A helical minibinder against ribosome-recycling factor

The binder covers a patch of Trichlorobacter lovleyi ribosome-recycling factor made of short strands, loops and a small helix. Two adjacent tyrosines and a tryptophan offer aromatic surface, with polar side chains between and beside them. The binder, 71 residues long, meets this patch with its second and third helices.

Target sequence: MYKSVITEMKAHMEKSVEDLRKEYQRIRTGRASTSLLDEVKVDYYGNPSSLSQVATLAVPEPRTITITPWESKMIGPIEKAILNANLGLTPGNDGKLIRLNLPPLTEERRKEIVKGMKKMDEDHKVAVRNIRRKAIDDLKKMEKDKSITEDELKKAEKEVQTVTDSIIAKLDEILAHKEKEVMEV

Starting binder sequence: GIDKEKLLEELRKELAKAKTEKEAFKIQAKYVDRVLREVKDPKLQEELQKALHKEMKKRFEEIKEERRRRQ

Modelled complex:
């Protein structure tokens, strides 16, 4: 009976967790990913081709993308395609592979990003506390209406707190993980 | 997952139908996309990409020989 209140509360809180994850994904940290090159096309035998179709792409270090063409003749065309894509990256090459180094964040920019991340986390924790308060109010109303007993209310309140603590821990973990990622860039 | 020998056999059959290097690359590119989608191990992924490229280049040489014989 009261378990539907807790299930609904947990689902609402989990949505807040997922919303924080999505907000953190939108933070531009300059961390390397091969997906940065998804829209780069190069001609190969008359076919506009993705880089992954003519080269091995890798991220050997957090701010480095390497592009190793299967045929060395493709180095020039690939460099041109990267420059023409206006990604703000200047490729370097050694005759065998192309290296893209992403610039590091300034310390000031890094601090701004971390401050914003902490604000987002705090806002989500406020939202979780509001959801918890609504669930507690609903449970107390059910006990007053005699839909649940006083003993059931006490059990439900403990379960509400256990779920809330788990959700807060997830939010803390998400922040800590993203903060570490920002500090490594 | 992917059986390397079956993948290459399928590719060879389709490549045999290609009459130009452009057609052969289009065929091989489909297989590269499949490997990128289905294989998560980076070392196996690279191994398969190299194998697919080698088969395509072999077909390129066959196409060039066929073109020369018509001249």
């Amino acid at each position: 009976m009261y378990k539907s209140v807790i299930t609904e509360m947990k689902a609402h809180m989990e949505k807040s967790v997922e919303d924080l994850r999505k907000e953190y994904q939108r933070i531009r940290t300059g961390r390397a990913s091969t997906s940065l090159l998804d829209e780069v096309k190069v001609d190969y035998y008359g076919n506009p081709s993705s880089l992954s179709q003519v080269a091995t792409l890798a991220v050997p270090e957090p701010r480095t993308i390497t592009i190793t063409p299967w045929e060395s003749k493709m180095i020039g065309p690939i460099e041109k395609a990267i420059l023409n894509a206006n990604l703000g990256l200047t490729p370097g090459n050694d005759g065998k592979l192309i290296r893209l180094n992403l610039p590091p964040l300034t310390e000031e920019r890094r601090k701004e990003i971390v401050k914003g991340m902490k604000k987002m986390d705090e806002d989500h924790k406020v939202a979780v506390r509001n959801i918890r308060r609504k669930a507690i109010d609903d449970l107390k109303k059910m006990e007053k209406d005699k839909s649940i007993t006083e003993d059931e209310l006490k059990k439900a309140e403990k379960e509400v707190q256990t779920v809330t603590d788990s959700i807060i821990a997830k939010l803390d973990e998400i922040l800590a993980h993203k903060e570490k990622e920002v500090m490594e860039v | 997952g992917i059986d390397k020998e079956k993948l290459l056999e399928e590719l060879r059959k389709e490549l045999a139908k290609a009459k130009t290097e452009k057609e052969a690359f289009k065929i091989q590119a489909k297989y590269v996309d499949r490997v990128l989608r289905e294989v998560k191990d980076p070392k196996l992924q690279e191994e398969l990409q190299k194998a697919l490229h080698k088969e395509m280049k072999k077909r390129f040489e066959e196409i060039k020989e066929e073109r020369r014989r018509r001249q």

Every structure and every effect on binding described here comes from calculation, not from experiment. Each step alters the binder and is compared with the working design, the best one up to that point, which at first is the starting sequence.

Step 1. Lysine 50 goes to methionine and lysine 57 to tyrosine, both in helix 3. Lys50 lies against the target's Trp70, and Lys57 forms a salt bridge with its Glu71. The pair is predicted to weaken binding and is dropped. The variant cannot be placed reliably on the target, so its contacts are unknown. Tyrosine has no positive charge to offer Glu71, which may account for part of the loss.

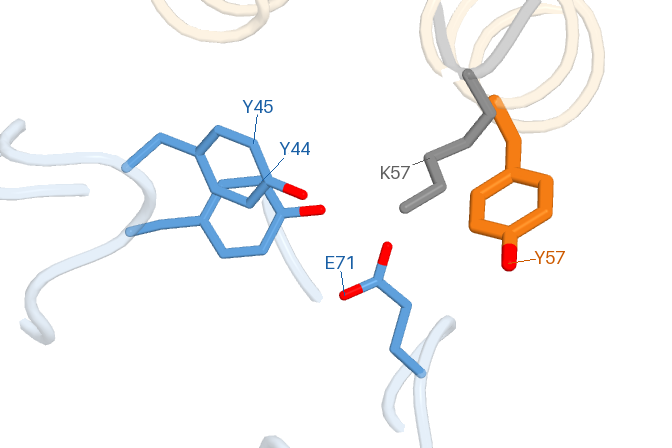
Lysine 57 to tyrosine near the target's Tyr44, Tyr45 and Glu71, with the old side chain in gray, the new one in orange and target residues in blue. Throughout, dashed lines are the polar contacts of just the one model drawn; a bond that most other predictions lack is treated as absent in the text.

Step 2. Lysine 26 goes to methionine in helix 2, and glutamate 46 to glutamine in helix 3. The lysine rests on the target's Asn47 and the glutamate on its Thr56. Predicted affinity falls, and the starting sequence stays. No dependable model of the complex emerges. Each change removes a charge while roughly keeping the side chain's length, but the earlier contacts do not explain why that should hurt.

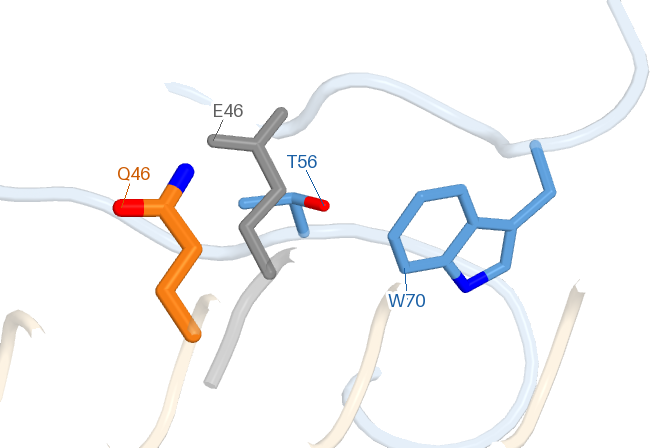
Glutamate 46 to glutamine, with the target's Thr56 and Trp70.

Step 3. Glutamate 46 goes to aspartate and methionine 56 to asparagine. On the target, Glu46 touches Thr56 and Met56 leans on Tyr44. The calculation disfavors the combination, and neither change is kept. The binding geometry is uncertain, though a short, polar asparagine would plausibly cover the tyrosine ring less well than methionine.

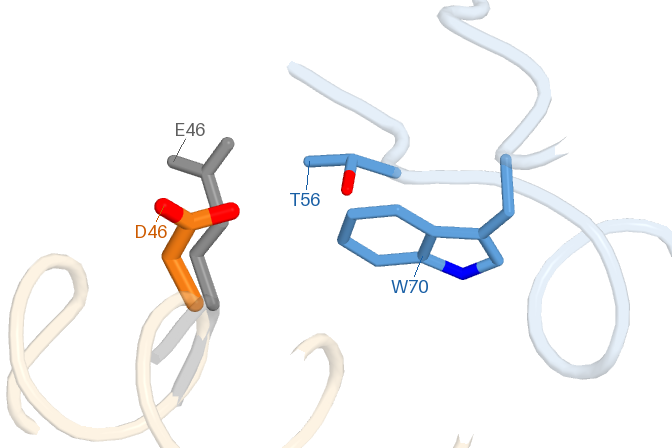
Glutamate 46 to aspartate, overlaid on the earlier design's pose, with the target's Thr56 and Trp70.

Step 4. Leucine 36 goes to lysine and glutamate 46 to aspartate. Leu36, in helix 2, only grazes the target's Ser52, while Glu46 sits against its Thr56. This is predicted to be advantageous, and the variant becomes the working design. Asp46 keeps the contact with Thr56 and adds a hydrogen bond, perhaps because the shorter side chain holds its carboxylate at a better distance. Lys36 still only brushes Ser52. The binder's Lys57 now lies against Glu71, though also near the like charge of the target's Lys73. The new hydrogen bond is a plausible source of the gain, which would point to Asn56 as the liability in step 3, but neither is tested alone.

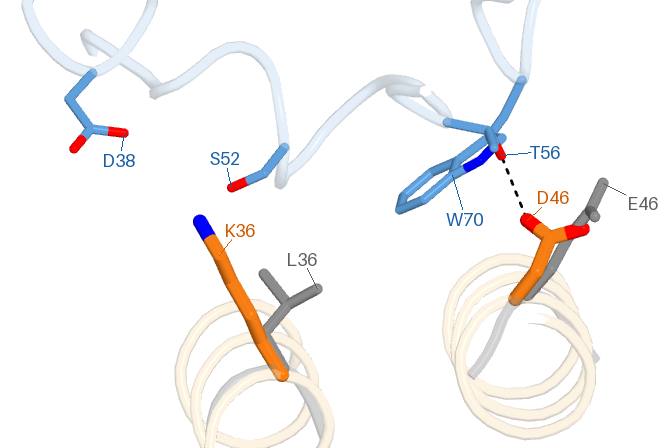
Glutamate 46 to aspartate and leucine 36 to lysine, with the target's Asp38, Ser52, Thr56 and Trp70.

Step 5. Lysine 50 goes to methionine and histidine 53 to asparagine. Both touch the target's Trp70, and His53 also contacts and hydrogen-bonds to its Glu71. Predicted affinity falls sharply, so the pair is discarded. Without a trustworthy model the cause is an inference: asparagine can still make hydrogen bonds, but has no ring to set against the tryptophan. Met50 has now appeared in two weaker variants and may share the blame.

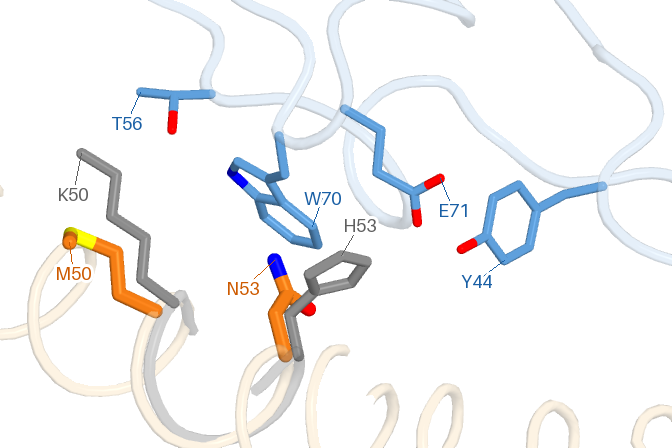
Histidine 53 to asparagine and lysine 50 to methionine, overlaid on the earlier design's pose, with the target's Tyr44, Thr56, Trp70 and Glu71.

Step 6. Lysine 22 goes to alanine and aspartate 33 to asparagine, both in helix 2. Lys22 lies along the target's Asn47 and hydrogen-bonds to it through the backbone, while Asp33 now has only a marginal contact with the target's Gln53. The changes are predicted to be very damaging and are set aside. The complex is too uncertain to inspect. Alanine could keep a backbone hydrogen bond, so the loss may reflect the missing length of lysine, or the charges removed at both positions.

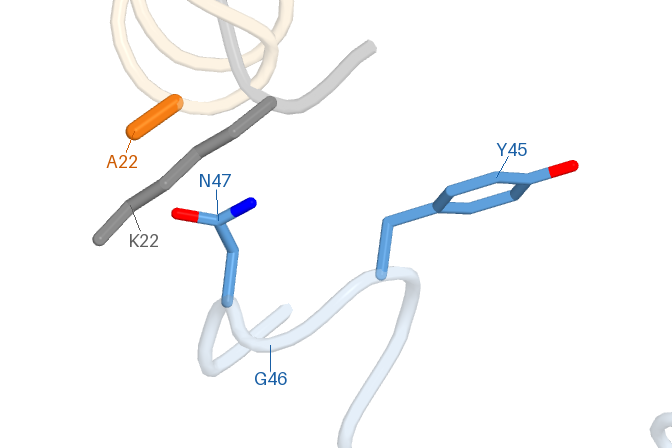
Lysine 22 to alanine, with the target's Tyr45, Gly46 and Asn47.

Step 7. Glutamate 21 goes to methionine and phenylalanine 25 to tyrosine. On the target, Glu21 touches Tyr45, and Phe25 sits among Tyr44, Asn47, Ser49 and Val54. The calculation strongly disfavors this variant, and the working design stands. No credible binding arrangement is found. An added hydroxyl may be hard to fit into the surroundings of position 25, although losing the glutamate could matter as much.

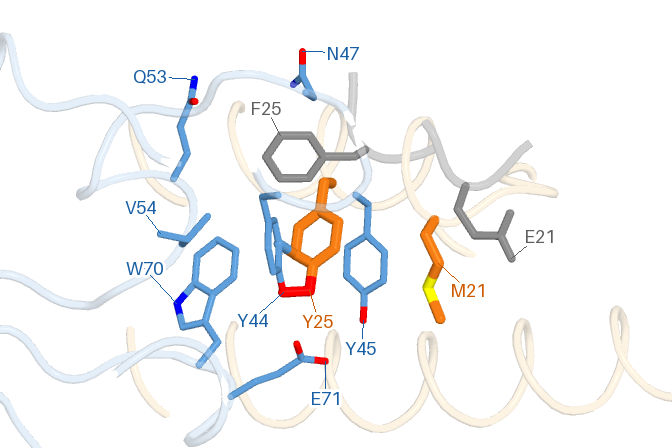
Phenylalanine 25 to tyrosine and glutamate 21 to methionine, with the target's Tyr44, Tyr45, Asn47, Gln53, Val54, Trp70 and Glu71.

Step 8. Phenylalanine 25 goes to isoleucine and lysine 36 to arginine. Phe25 contacts the target's Tyr44, Asn47, Ser49 and Val54, whereas Lys36 skims its Ser52. Together they are predicted to strengthen binding, and both are carried forward. Ile25 keeps Tyr44 and Asn47, gains Tyr45 and gives up Ser49 and Val54. Arg36 forms a salt bridge with the target's Asp38 and hydrogen-bonds to the side chain and backbone of its Thr34. The binder's Gln28 now lies against the target's Gln53, hydrogen-bonding to both its side chain and backbone. The binder's Lys26 leaves Asn47, and its Lys57 is no longer close to Lys73. A smaller residue at 25 may let helix 2 settle differently while arginine secures its far end, but the two contributions cannot be separated.

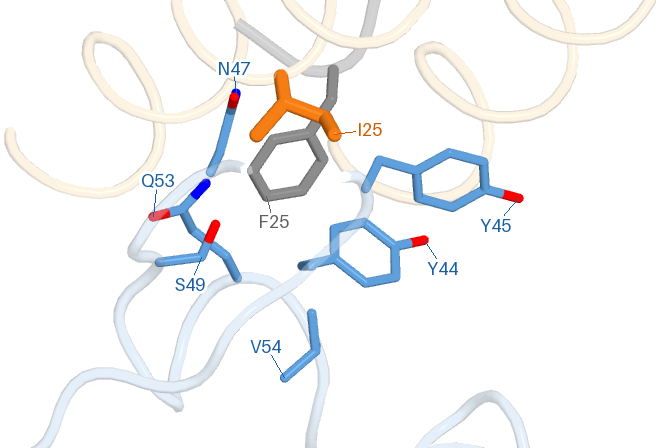
Phenylalanine 25 to isoleucine, with the target's Tyr44, Tyr45, Asn47, Ser49, Gln53 and Val54.

Step 9. Alanine 29 goes to proline and lysine 50 to glutamine. Ala29 is in slight contact with the target's Gln53, and Lys50 lies over its Trp70. A large loss of affinity is predicted, and both changes are dropped. The variant has no reliable placement. Proline lacks the amide hydrogen that a helix needs and probably distorts helix 2, so this result says little about Gln50.

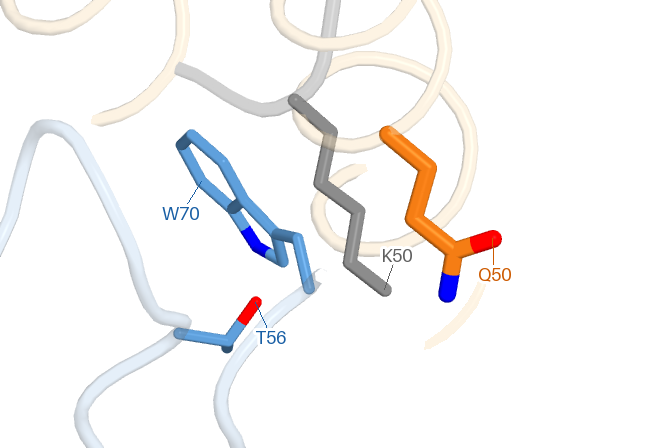
Lysine 50 to glutamine, with the target's Thr56 and Trp70.

Step 10. Glutamine 28 goes to tyrosine and phenylalanine 60 to glutamine. Gln28 makes the hydrogen bonds to the target's Gln53, and Phe60, in helix 3, rests against its Tyr44 and Tyr45. Binding is predicted to weaken greatly, leaving the working design as it is. The model gives no dependable contacts. Either change could be costly, since one removes an amide from a polar partner and the other takes a ring away from two aromatic ones.

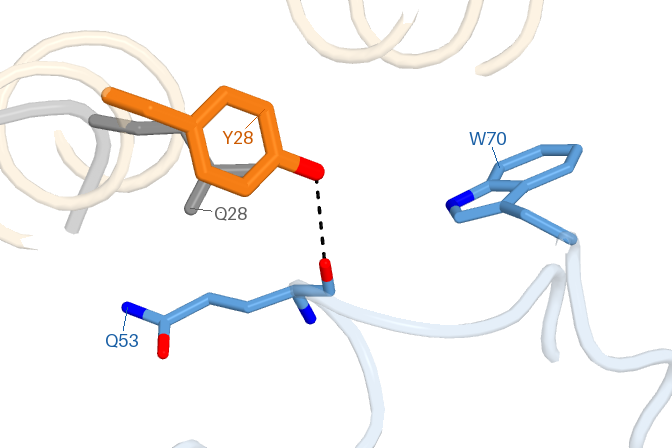
Glutamine 28 to tyrosine, with the target's Gln53 and Trp70.

Step 11. Arginine 36 goes to lysine and histidine 53 to phenylalanine. Arg36 engages the target's Thr34 and Asp38. His53 at this point hydrogen-bonds to the target's Tyr44 and Glu71 and lies against Trp70 and Glu71. Predicted affinity rises, and this variant becomes the working design. Lys36 keeps the salt bridge to Asp38 but not the bonds to Thr34. Phe53 gives up the histidine's hydrogen bonds and nestles among the target's Tyr44, Val54, Trp70 and Glu71, while the binder's Ala29 closes on the target's Gln53. Since hydrogen bonds are lost at both positions, better nonpolar packing by the phenylalanine is the likeliest explanation, though it is not isolated.

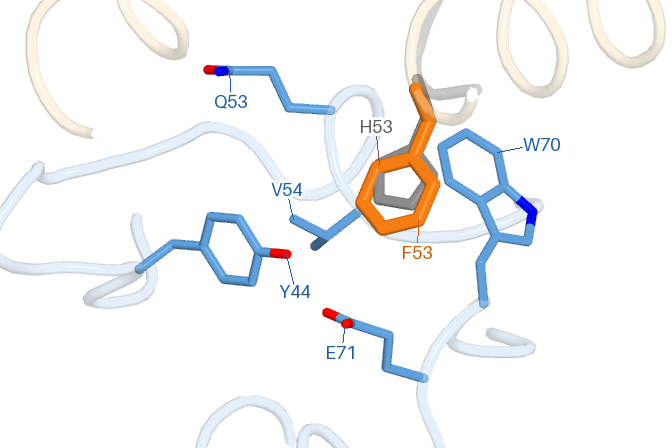
Histidine 53 to phenylalanine, with the target's Tyr44, Gln53, Val54, Trp70 and Glu71.

Step 12. Glutamine 28 goes to tyrosine and aspartate 46 to asparagine. Gln28 touches and hydrogen-bonds to the target's Gln53, and Asp46 does the same with its Thr56. The pair is heavily disfavored by the calculation and is not kept. Tyr28 still contacts Gln53 and bonds to its backbone, but loses the bond to its side chain. Asn46 touches Thr56 without a hydrogen bond. The binder's Ala29, Val32 and Phe53 also lose contact with the target's Gln53, Ser52 and Val54, respectively. The bulky tyrosine may prop the interface open, while the neutral amide at 46 is probably a weaker acceptor than the carboxylate.

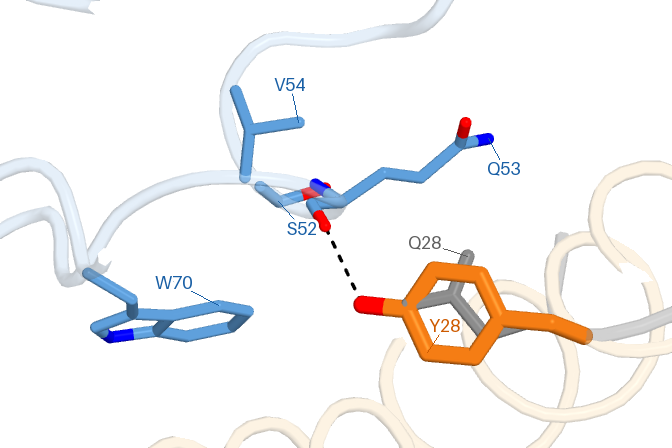
Glutamine 28 to tyrosine, with the target's Ser52, Gln53, Val54 and Trp70.

Step 13. Glutamate 21 goes to glutamine and lysine 36 to asparagine. Glu21 lies against the target's Tyr45, and Lys36 pairs with its Asp38. Predicted affinity drops steeply, and the working design is retained. Where this variant would sit is unclear. Asparagine is short and neutral and cannot keep the salt bridge, while the contact with Tyr45 gives no obvious reason why position 21 would need a charge.

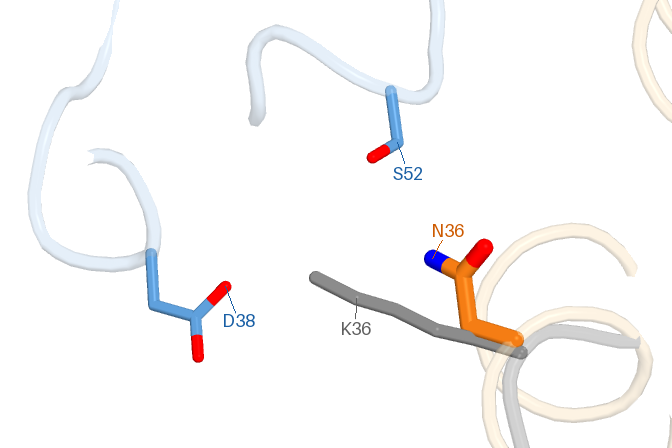
Lysine 36 to asparagine, overlaid on the earlier design's pose, with the target's Asp38 and Ser52.

Step 14. Lysine 22 goes to serine and glutamine 28 to leucine. Lys22 now runs along the target's Tyr45, Gly46 and Asn47, keeping its backbone hydrogen bond, and Gln28 bonds to the target's Gln53. The result is predicted to be severely damaging, so neither change is adopted. No convincing complex is obtained. Serine, like alanine in step 6, is probably too short to cover this turn of the target, and a leucine side chain cannot make glutamine's hydrogen bonds.

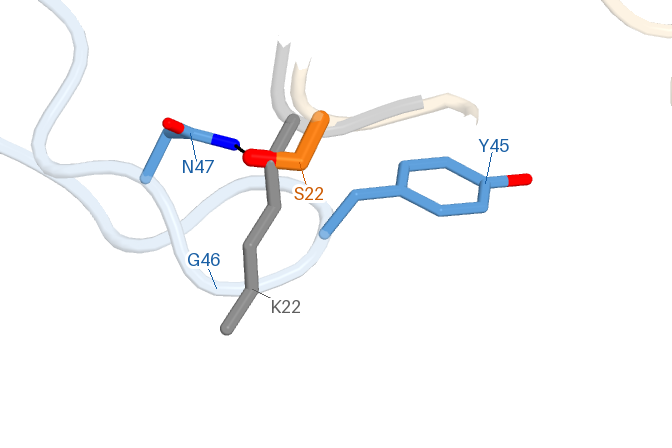
Lysine 22 to serine, with the target's Tyr45, Gly46 and Asn47.

Step 15. Methionine 56 goes to phenylalanine and lysine 57 to valine. Met56 contacts the target's Tyr44, and Lys57 makes the salt bridge to its Glu71. The calculation predicts much weaker binding, and the changes are discarded. The binder's position is again unresolved. Valine removes the charge, as tyrosine does in step 1, and suits a helix poorly. A rigid phenylalanine may also fit against Tyr44 less easily than flexible methionine.

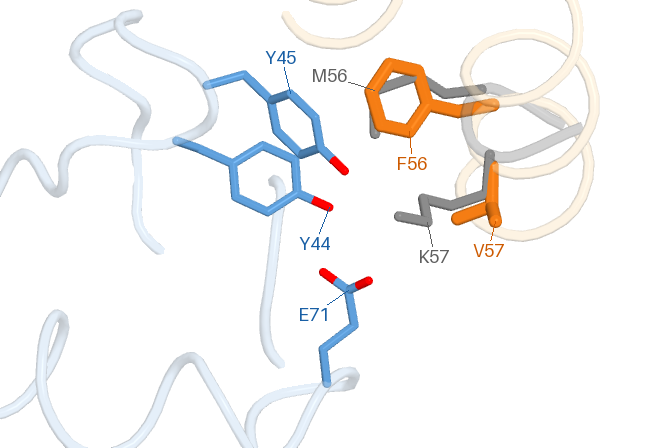
Lysine 57 to valine and methionine 56 to phenylalanine, overlaid on the earlier design's pose, with the target's Tyr44, Tyr45 and Glu71.

The best design overall is the one from step 11. It carries phenylalanine 25 to isoleucine, leucine 36 to lysine, glutamate 46 to aspartate and histidine 53 to phenylalanine. Its interface is modelled with confidence, and it is predicted to bind far better than the starting design.

Final binder sequence: GIDKEKLLEELRKELAKAKTEKEAIKIQAKYVDRVKREVKDPKLQDELQKALFKEMKKRFEEIKEERRRRQ

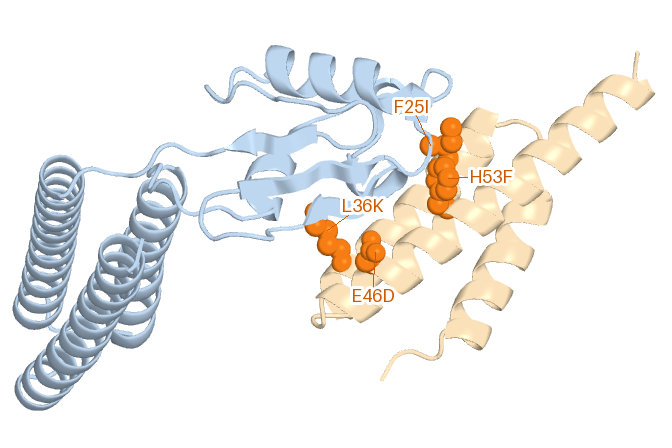
The whole final complex, with the target in pale blue, the binder in pale orange and the side chains that differ from the start as orange spheres.

The predictions favor a nonpolar center on the binder, with Ile25, Phe53, Met56 and Phe60 gathered around the target's Tyr44 and Tyr45, and Phe53 also reaching its Val54 and Trp70. Around that center they favor matched polar partners: glutamine at 28 for the target's Gln53, aspartate at 46 for its Thr56, lysine or arginine at 36 for its Asp38, and lysine at 57 for its Glu71. Long side chains complete the rim, with Glu21 on the target's Tyr45, Lys22 along its Tyr45 to Asn47 turn, and Gln49 and Lys50 on its Trp70.

The calculation argues against proline within helix 2, tyrosine at 25 or 28, short side chains at 22, small polar ones in place of the residues at 53, 56 and 60, and removing the charge at 21, 36, 46, 50 or 57. Every change is tested alongside another, and most weaker variants give no reliable structure, so these preferences are firmer for the combinations than for any single position.